# Substitutions in a nanobody against a carrier domain-containing protein

The target was a carrier domain-containing protein from the Terrabacteria group.

Target sequence: MADERNEVLDAIRTRVASLTGKDASEFSEDTSFKDLQLKSVQYSQLTTYLEDEFDAEVPYMTFRRKETFGDAADYVVELLDM

Starting nanobody, numbered sequentially along the chain: QVQLQESGGGLVQAGESLRLSCAASGGTSSLRRMGWFRQAPGKEREFVASIRVSNGRTYAMDFVKGRFTISRDNSKNTLYLQMNSLKPEDTAVYYCAASRSVVRLRSDEIVDYWGQGTQVTVSS

Predicted starting complex, target first:
Amino acid sequence: MADERNEVLDAIRTRVASLTGKDASEFSEDTSFKDLQLKSVQYSQLTTYLEDEFDAEVPYMTFRRKETFGDAADYVVELLDM
Amino acid sequence: QVQLQESGGGLVQAGESLRLSCAASGGTSSLRRMGWFRQAPGKEREFVASIRVSNGRTYAMDFVKGRFTISRDNSKNTLYLQMNSLKPEDTAVYYCAASRSVVRLRSDEIVDYWGQGTQVTVSS
């Protein structure tokens, strides 16, 4: 559902904001993970958070390859529909 | 419109067990999460436990871990709360809750549907 994607996107924005000390309003679906220079531990903290938030498994290596917040949200939505 | 109907409440003595049921009817295919909340006299309603409908994963508050077990029968669209080793402080109205959100149910902010509540009273 469209609301499902927005809920996942909001969770990604919220967690990345917490991890980087920034405001979630700075991020959108077009925000690039590469531009934020997240470290491996921060990626792991993000995937663990999403697994907890949505009661799902989020494969780290596949998640890590997503370029934007939108791409990552689309991937997690796909996992929730399994 | 989803409707939730609780049953199984009552008066029990401390240390006894009780099983609550919540029958869901209506447009239940939209539900992603179900759970239980409780409200003791003079207190705010508080989250107890929840389950993800699609995969059965559960989440429960520390104050009930080891004593309460949430479960769901997919074929009957019925949610259960098995309450063991009951204490007087478990006395409350217990509410069934359901949500269309994919976010884990742990607060009332995302609850879309509430039951009418069932009273559980635990005497010492």
């Amino acid at each position: 559902m469209a609301d499902e994607r927005n809920e996942v996107l909001d969770a990604i924005r919220t967690r990345v904001a917490s991890l980087t000390g920034k405001d979630a309003s700075e991020f959108s679906e077009d925000t690039s993970f590469k531009d934020l220079q997240l470290k491996s531990v921060q990626y792991s903290q993000l995937t663990t958070y999403l697994e907890d938030e949505f009661d799902a498994e989020v494969p780290y290596m596949t998640f890590r390859r997503k370029e934007t917040f939108g791409d990552a949200a689309d991937y997690v939505v796909e996992l929730l529909d399994m | 419109q989803v409707q939730l109907q609780e049953s199984g409440g009552g008066l029990v003595q401390a240390g006894e067990s009780l099983r609550l049921s919540c029958a869901a009817s209506g447009g239940t295919s939209s539900l992603r999460r179900m759970g239980w909340f409780r409200q003791a006299p003079g207190k705010e309603r508080e989250f107890v436990a929840s389950i993800r409908v699609s995969n059965g994963r559960t989440y429960a508050m520390d104050f009930v871990k080891g004593r309460f077990t949430i479960s769901r029968d997919n074929s009957k669209n019925t949610l259960y709360l098995q309450m063991n080793s009951l204490k007087p402080e478990d006395t409350a109205v217990y509410y069934c809750a359901a949500s269309r959100s994919v976010v884990r149910l742990r607060s009332d902010e995302i609850v879309d549907y509430w039951g009418q509540g069932t009273q559980v009273t635990v005497s010492s």

Nothing was measured in the laboratory; all structures and effects on binding were predicted by a model.

## Round 1: S54→N

The S54→N variant, altered in CDR2, showed essentially no change in predicted affinity. The starting design had no reliable pose, and the new asparagine only grazed target M82. The substitution was not kept.

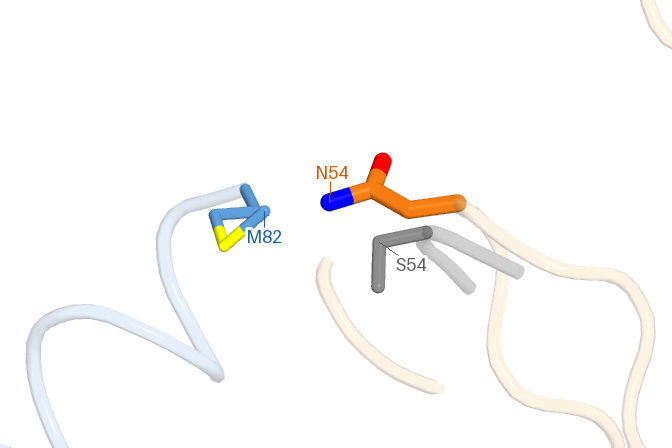
S54→N near target M82, with the old side chain in gray, the new one in orange and the target in blue. Dashes in these pictures mark polar contacts in a single prediction; the description keeps to bonds found in a majority of the models.

## Round 2: R33→N and R104→D

Once R33→N in CDR1 and R104→D in CDR3 were introduced, the predicted interaction weakened. Neither design could be placed with confidence, so no contacts explained the loss, although a more negative binder may have suited this acidic target poorly. The parent was retained.

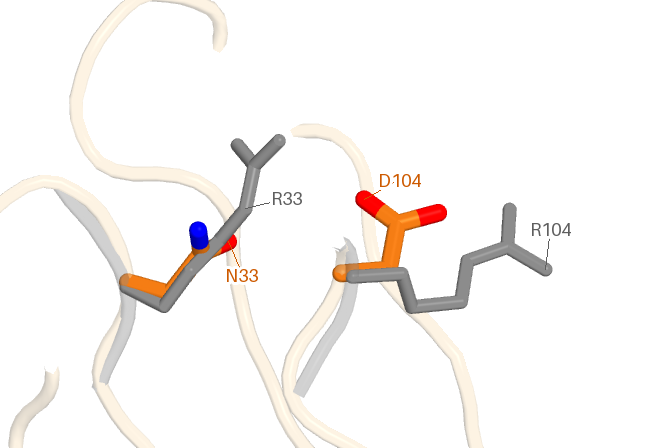
R33→N and R104→D, with the old binder superimposed on the new pose.

## Round 3: R104→K

The R104→K variant performed better than the parent in the predictions and replaced it. A defined pose emerged, in which the lysine formed a salt bridge with target D52, hydrogen-bonded to that residue's backbone and lay against target D55. Its main chain also bonded to that of target E53. A cation suited this acidic patch, but the contacts did not explain why lysine outdid arginine.

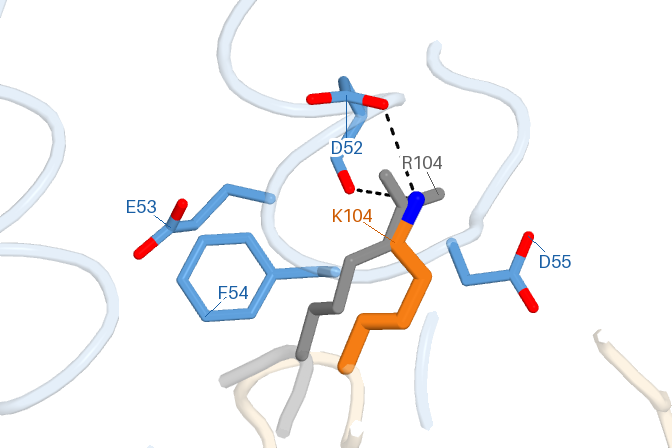
R104→K with target D52, E53, F54 and D55.

## Round 4: N55→S and R57→F

With N55→S and R57→F in CDR2, predicted recognition was far poorer, and the pair was discarded. In the parent, binder N55 hydrogen-bonded to the backbone of target M82, while binder R57 held target D55 through packing, a salt bridge and a bond to its backbone. The variant had no dependable pose. Phenylalanine's inability to pair with a carboxylate was a plausible cause, though the shorter serine may have contributed.

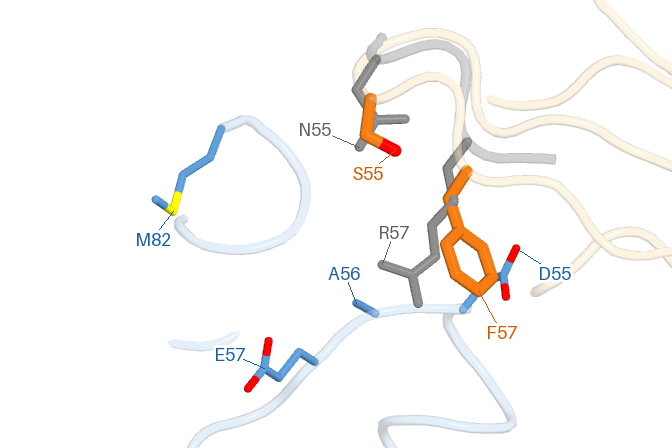
N55→S and R57→F with target D55, A56, E57 and M82.

## Round 5: R32→G

Relative to the parent, R32→G in CDR1 made the modelled interaction weaker and was rejected. The arginine had formed a salt bridge with E4 on a target helix, and with glycine the pose became uncertain. Either the lost charge pair or a more flexible loop could have been responsible.

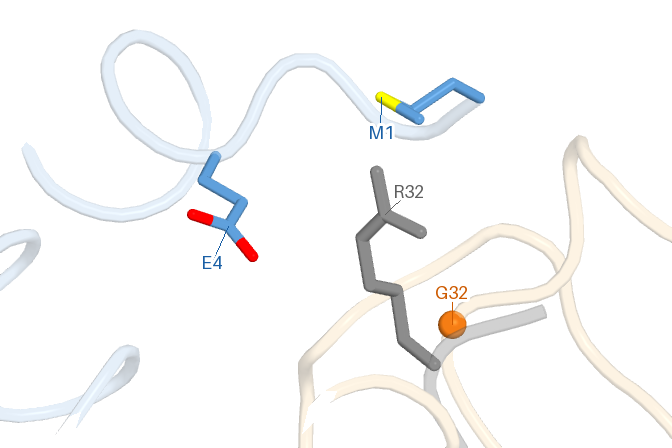
R32→G with target M1 and E4.

## Round 6: Y59→F

The computed outcome of Y59→F in CDR2 was roughly flat for binding. Tyrosine had only brushed target D55, and phenylalanine made no lasting contact, suggesting a dispensable hydroxyl. Binder R33 gained a salt bridge with target D55, and binder R52 a hydrogen bond to the backbone of target L80, without net benefit. The parent was unchanged.

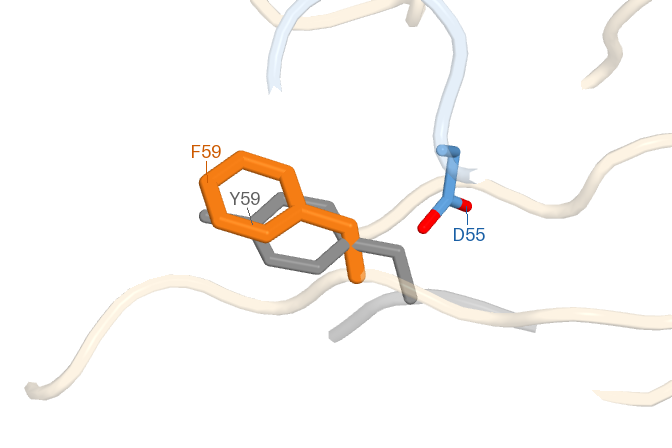
Y59→F with target D55.

## Round 7: S101→N and V103→G

The CDR3 variant carrying S101→N and V103→G lost predicted affinity and was dropped. The serine had hydrogen-bonded to target E7 and the valine had rested against target E53; their replacements left no clear binding mode. A disturbed hydrogen bond, lost packing or a looser loop might each have contributed.

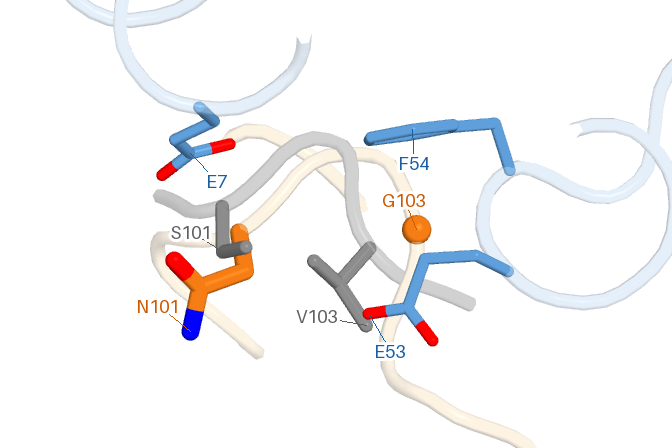
S101→N and V103→G with target E7, E53 and F54.

## Round 8: V102→K

Once V102→K was introduced into CDR3, the modelled interaction weakened sharply, so valine stayed. It had nestled among target E4, E7, F54 and L80, with its backbone hydrogen-bonded to E7. The lysine variant could not be placed reliably. Despite the nearby glutamates, this partly hydrophobic pocket apparently could not accommodate a long, charged side chain.

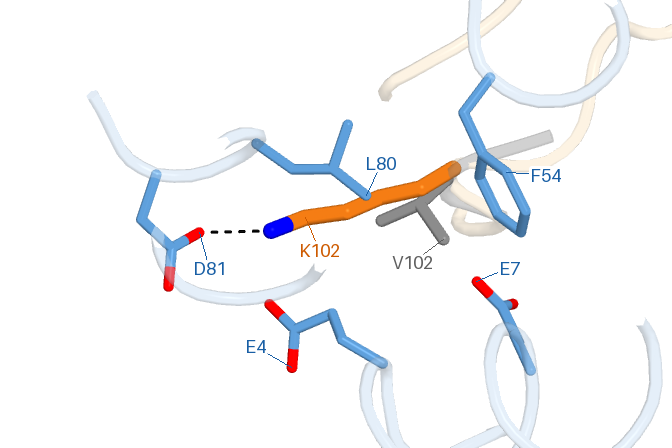
V102→K with target E4, E7, F54, L80 and D81.

## Round 9: S54→N and V103→R

The variant combining S54→N and V103→R was predicted to perform far better and became the parent. Where valine had only lain against target E53, arginine added a salt bridge to it and packed against target F54 as well. Binder position 54 exchanged a hydrogen bond to the backbone of target L80 for glancing contact with L80 and D81. The arginine seemed the likelier contributor, since S54→N had been neutral in the starting design, but it was not tested alone.

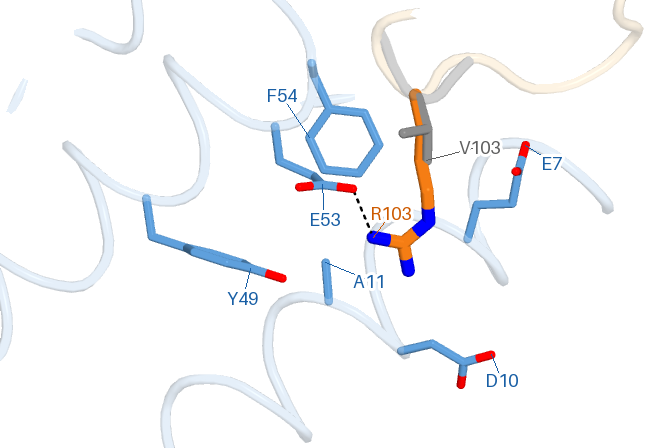
V103→R with target E7, D10, A11, Y49, E53 and F54.

## Round 10: D108→E

In the D108→E variant, predicted recognition was about the same. Neither acid at this CDR3 position made persistent contact with the target, so the extra methylene presumably had little to affect. It was not carried forward.

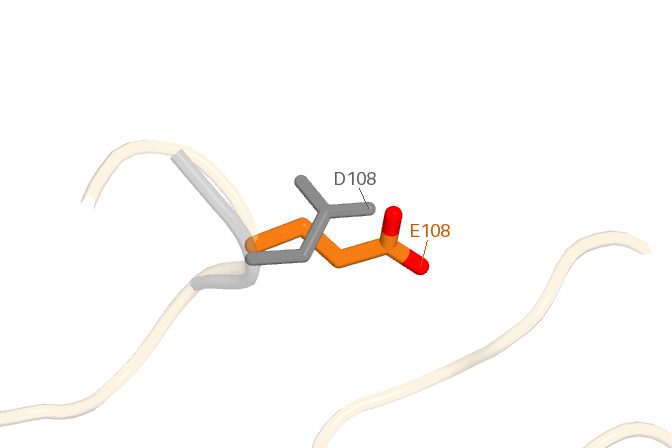
D108→E, with no target residue near enough to be drawn.

## Round 11: R33→N and K104→R

Relative to the parent, R33→N with K104→R made the predicted interaction far stronger, and both were adopted. Binder R33 had bonded to the backbone of target F54 and paired with target D55, whereas asparagine made no stable contact. The restored R104 lost lysine's bond to the backbone of target D52 but kept its other contacts and added a salt bridge with target D55. Binder R52 left target L80 to lie against D55 and pair with D81, and binder N54 settled against target D81.

Removing R33 may have freed target D55 for other arginines. Neither substitution was isolated here, but comparison with round 3 suggested that the preferred cation at binder position 104 could depend on its neighbors.

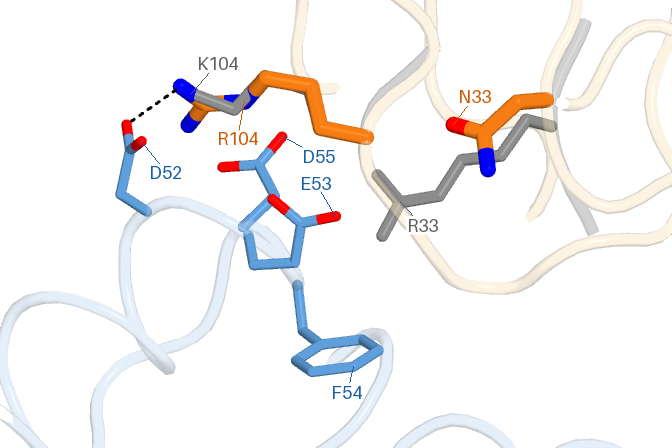
R33→N and K104→R with target D52, E53, F54 and D55.

## Round 12: S101→D and V102→L

The computed outcome of S101→D with V102→L was strongly negative for binding, and neither was kept. No trustworthy pose remained. Aspartate may have been repelled by target E7, the serine's hydrogen-bond partner, while leucine may have overfilled the valine's pocket beside target F54 and L80.

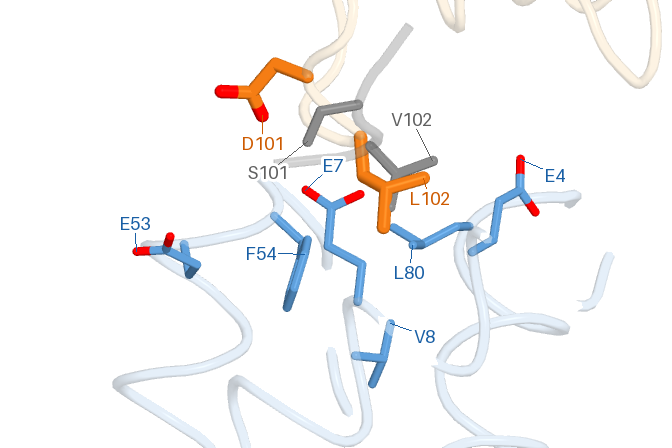
S101→D and V102→L with target E4, E7, V8, E53, F54 and L80.

## Round 13: R32→K and R52→K

The variant with R32→K in CDR1 and R52→K in CDR2 showed a large loss in predicted affinity and was set aside. Binder K32 still paired with target E4, and binder K52 lay against target D55 while bonding to the backbone of target F54. However, neither kept its salt bridge with target D81, which also lost its contacts with binder N54 and N55. As charge was conserved, holding D81 seemed to require arginine's reach or its broad guanidinium group at one or both positions.

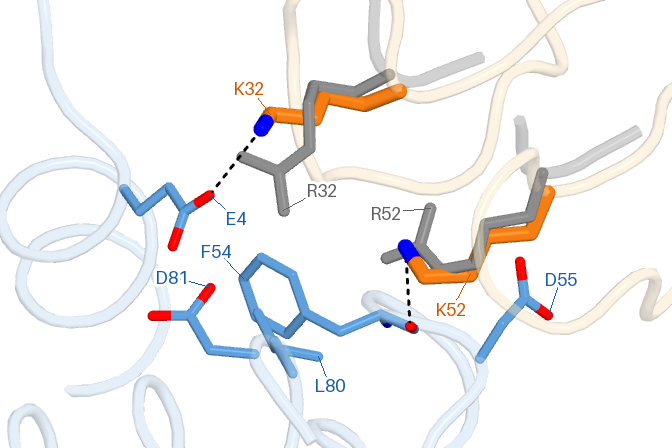
R32→K and R52→K with target E4, F54, D55, L80 and D81.

## Round 14: R103→I and R104→T

Once R103→I and R104→T were introduced, the predicted interaction weakened greatly, and the parent stood. The arginines had formed salt bridges across target D52, E53 and D55; without them, the pose was unresolved. Shorter, uncharged side chains probably could not complement this acidic stretch.

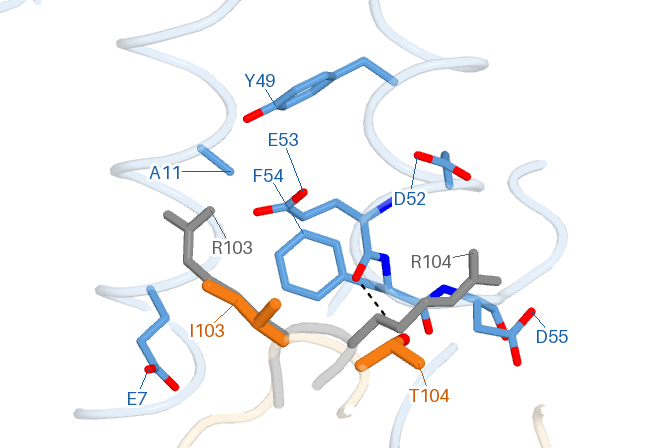
R103→I and R104→T with target residues including D52, E53, F54 and D55.

## Round 15: R52→V and V102→L

The variant bearing R52→V and V102→L performed far worse than the parent in the model and was rejected. It had no convincing pose. Valine could not reproduce the salt bridge from binder R52 to target D81, and leucine may again have fitted poorly beside target F54 and L80. Their effects could not be separated.

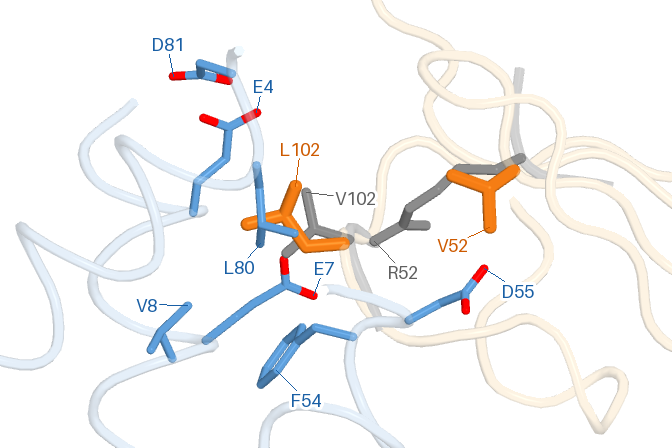
R52→V and V102→L with target residues including F54, D55, L80 and D81.

## Round 16: R103→N and R104→N

With R103→N and R104→N, predicted recognition was far poorer, so the arginines were retained. Binder N103 hydrogen-bonded to target E53, and binder N104 to the backbones of target D52 and E53, but the salt bridges at these positions were gone. Binder R32 and R52 also lost theirs with target D81. Neutral hydrogen bonds, even with new ones elsewhere, apparently could not replace charge pairing.

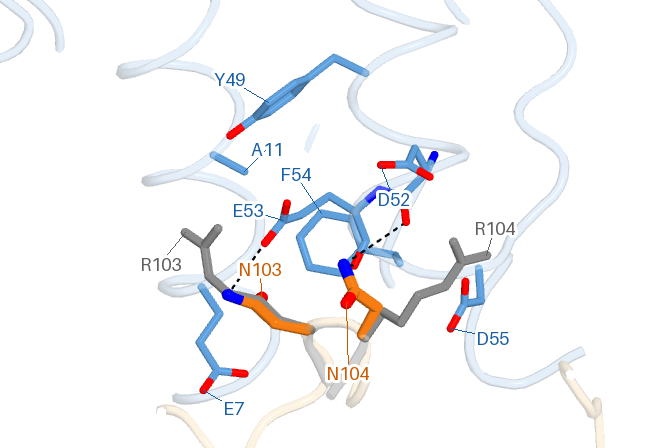
R103→N and R104→N with target residues including D52, E53, F54 and D55.

## Round 17: V102→I

Relative to the parent, V102→I made the modelled interaction far weaker and was not adopted. Isoleucine still packed against target E4, E7 and F54 and gained a backbone hydrogen bond to E7, but lost target L80. Binder R32, R52 and N54 all lost polar contacts with target D81, and R52 paired with target D55 instead. One added carbon thus seemed enough to unseat the neighboring part of the interface.

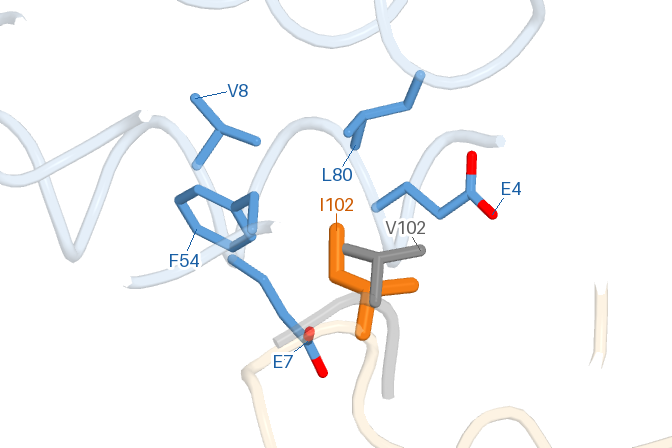
V102→I with target E4, E7, V8, F54 and L80.

## Round 18: R52→H and R106→N

The computed effect of R52→H with R106→N was strongly unfavorable for binding, leaving the parent in place. Histidine stayed against target D55 but formed no salt bridge with target D81, which also lost contacts with binder R32, N54 and N55. In CDR3, R106 had paired with target D52 and E53, whereas asparagine found no steady partner. Lost charge pairing at either site could have explained the decline.

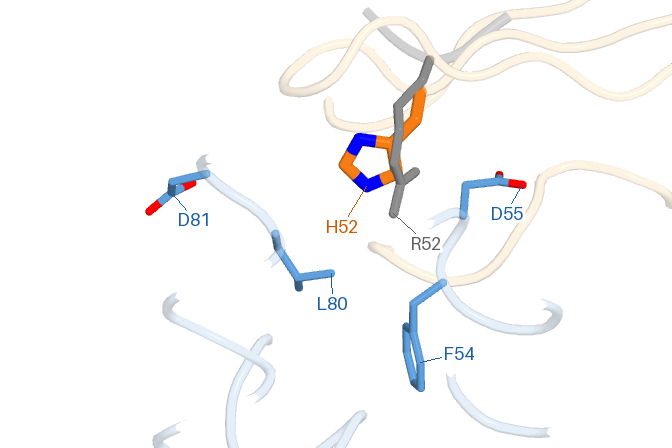
R52→H with target F54, D55, L80 and D81.

## Round 19: R32→K and N54→K

The variant with R32→K and N54→K showed a large drop in predicted affinity and was discarded. Binder K54 replaced asparagine's hydrogen bond to target D81 with a salt bridge and bonded to the backbone of target L80. Yet binder K32 only skimmed target E4, where arginine had bridged E4 and D81. Binder R52 and R57 also lost their salt bridges with target D81 and D55, respectively. The new contacts apparently did not make up for the disrupted network.

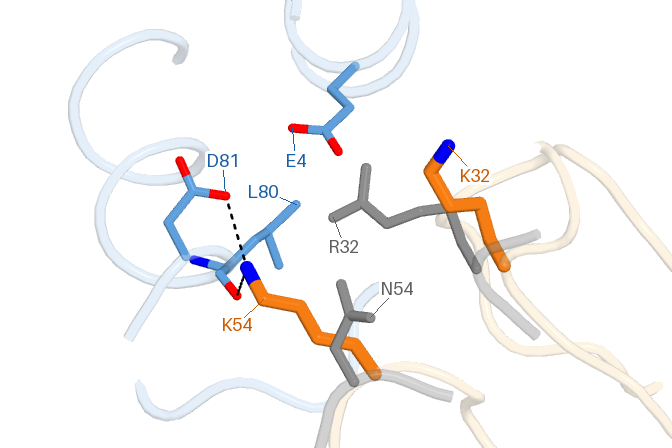
R32→K and N54→K with target E4, L80 and D81.

## The design carrying R33→N, S54→N and V103→R

The best design arose in round 11 and was predicted to bind far better than the start, with a confidently modelled interface. It carried R33→N, S54→N and V103→R, position 104 having returned to arginine.

Final sequence: QVQLQESGGGLVQAGESLRLSCAASGGTSSLRNMGWFRQAPGKEREFVASIRVNNGRTYAMDFVKGRFTISRDNSKNTLYLQMNSLKPEDTAVYYCAASRSVRRLRSDEIVDYWGQGTQVTVSS

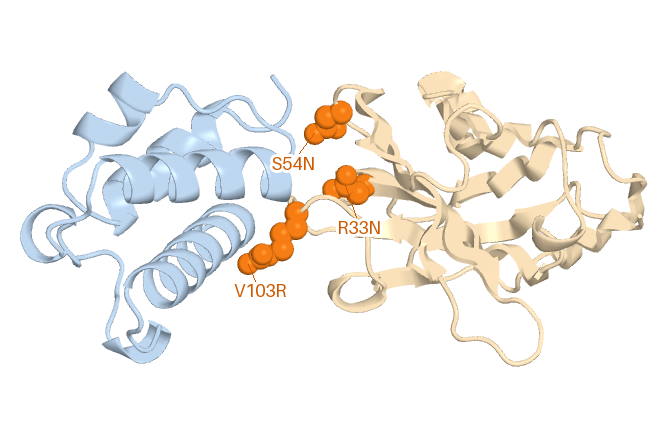
The final complex, with the target in pale blue, the binder in pale orange and side chains that differ from the start as orange spheres.

## What the predictions favored

The predictions favored a binder that surrounded one small hydrophobic anchor with arginines. The anchor was V102 in CDR3, seated among target E4, E7, F54 and L80, next to a small hydrogen-bond donor, binder S101, that engaged target E7. Binder R103, R104 and R106, with R57 from CDR2, covered the acidic stretch of target D52, E53 and D55. Binder R32 and R52 converged on target D81, supported by the neutral, polar binder residues N54 and N55, while R32 also reached target E4.

The clearest change to avoid was a larger side chain at binder position 102, even isoleucine. Variants that replaced the interface arginines with shorter or neutral residues also fared poorly, as did those with lysine at positions 32 or 52, although most of that evidence came from paired substitutions. Conservative changes at binder positions 59 and 108 mattered little. Positive charge appeared to help predicted binding only where it fitted: lysine was disfavored in the valine's pocket, and the best design had given up its arginine at position 33.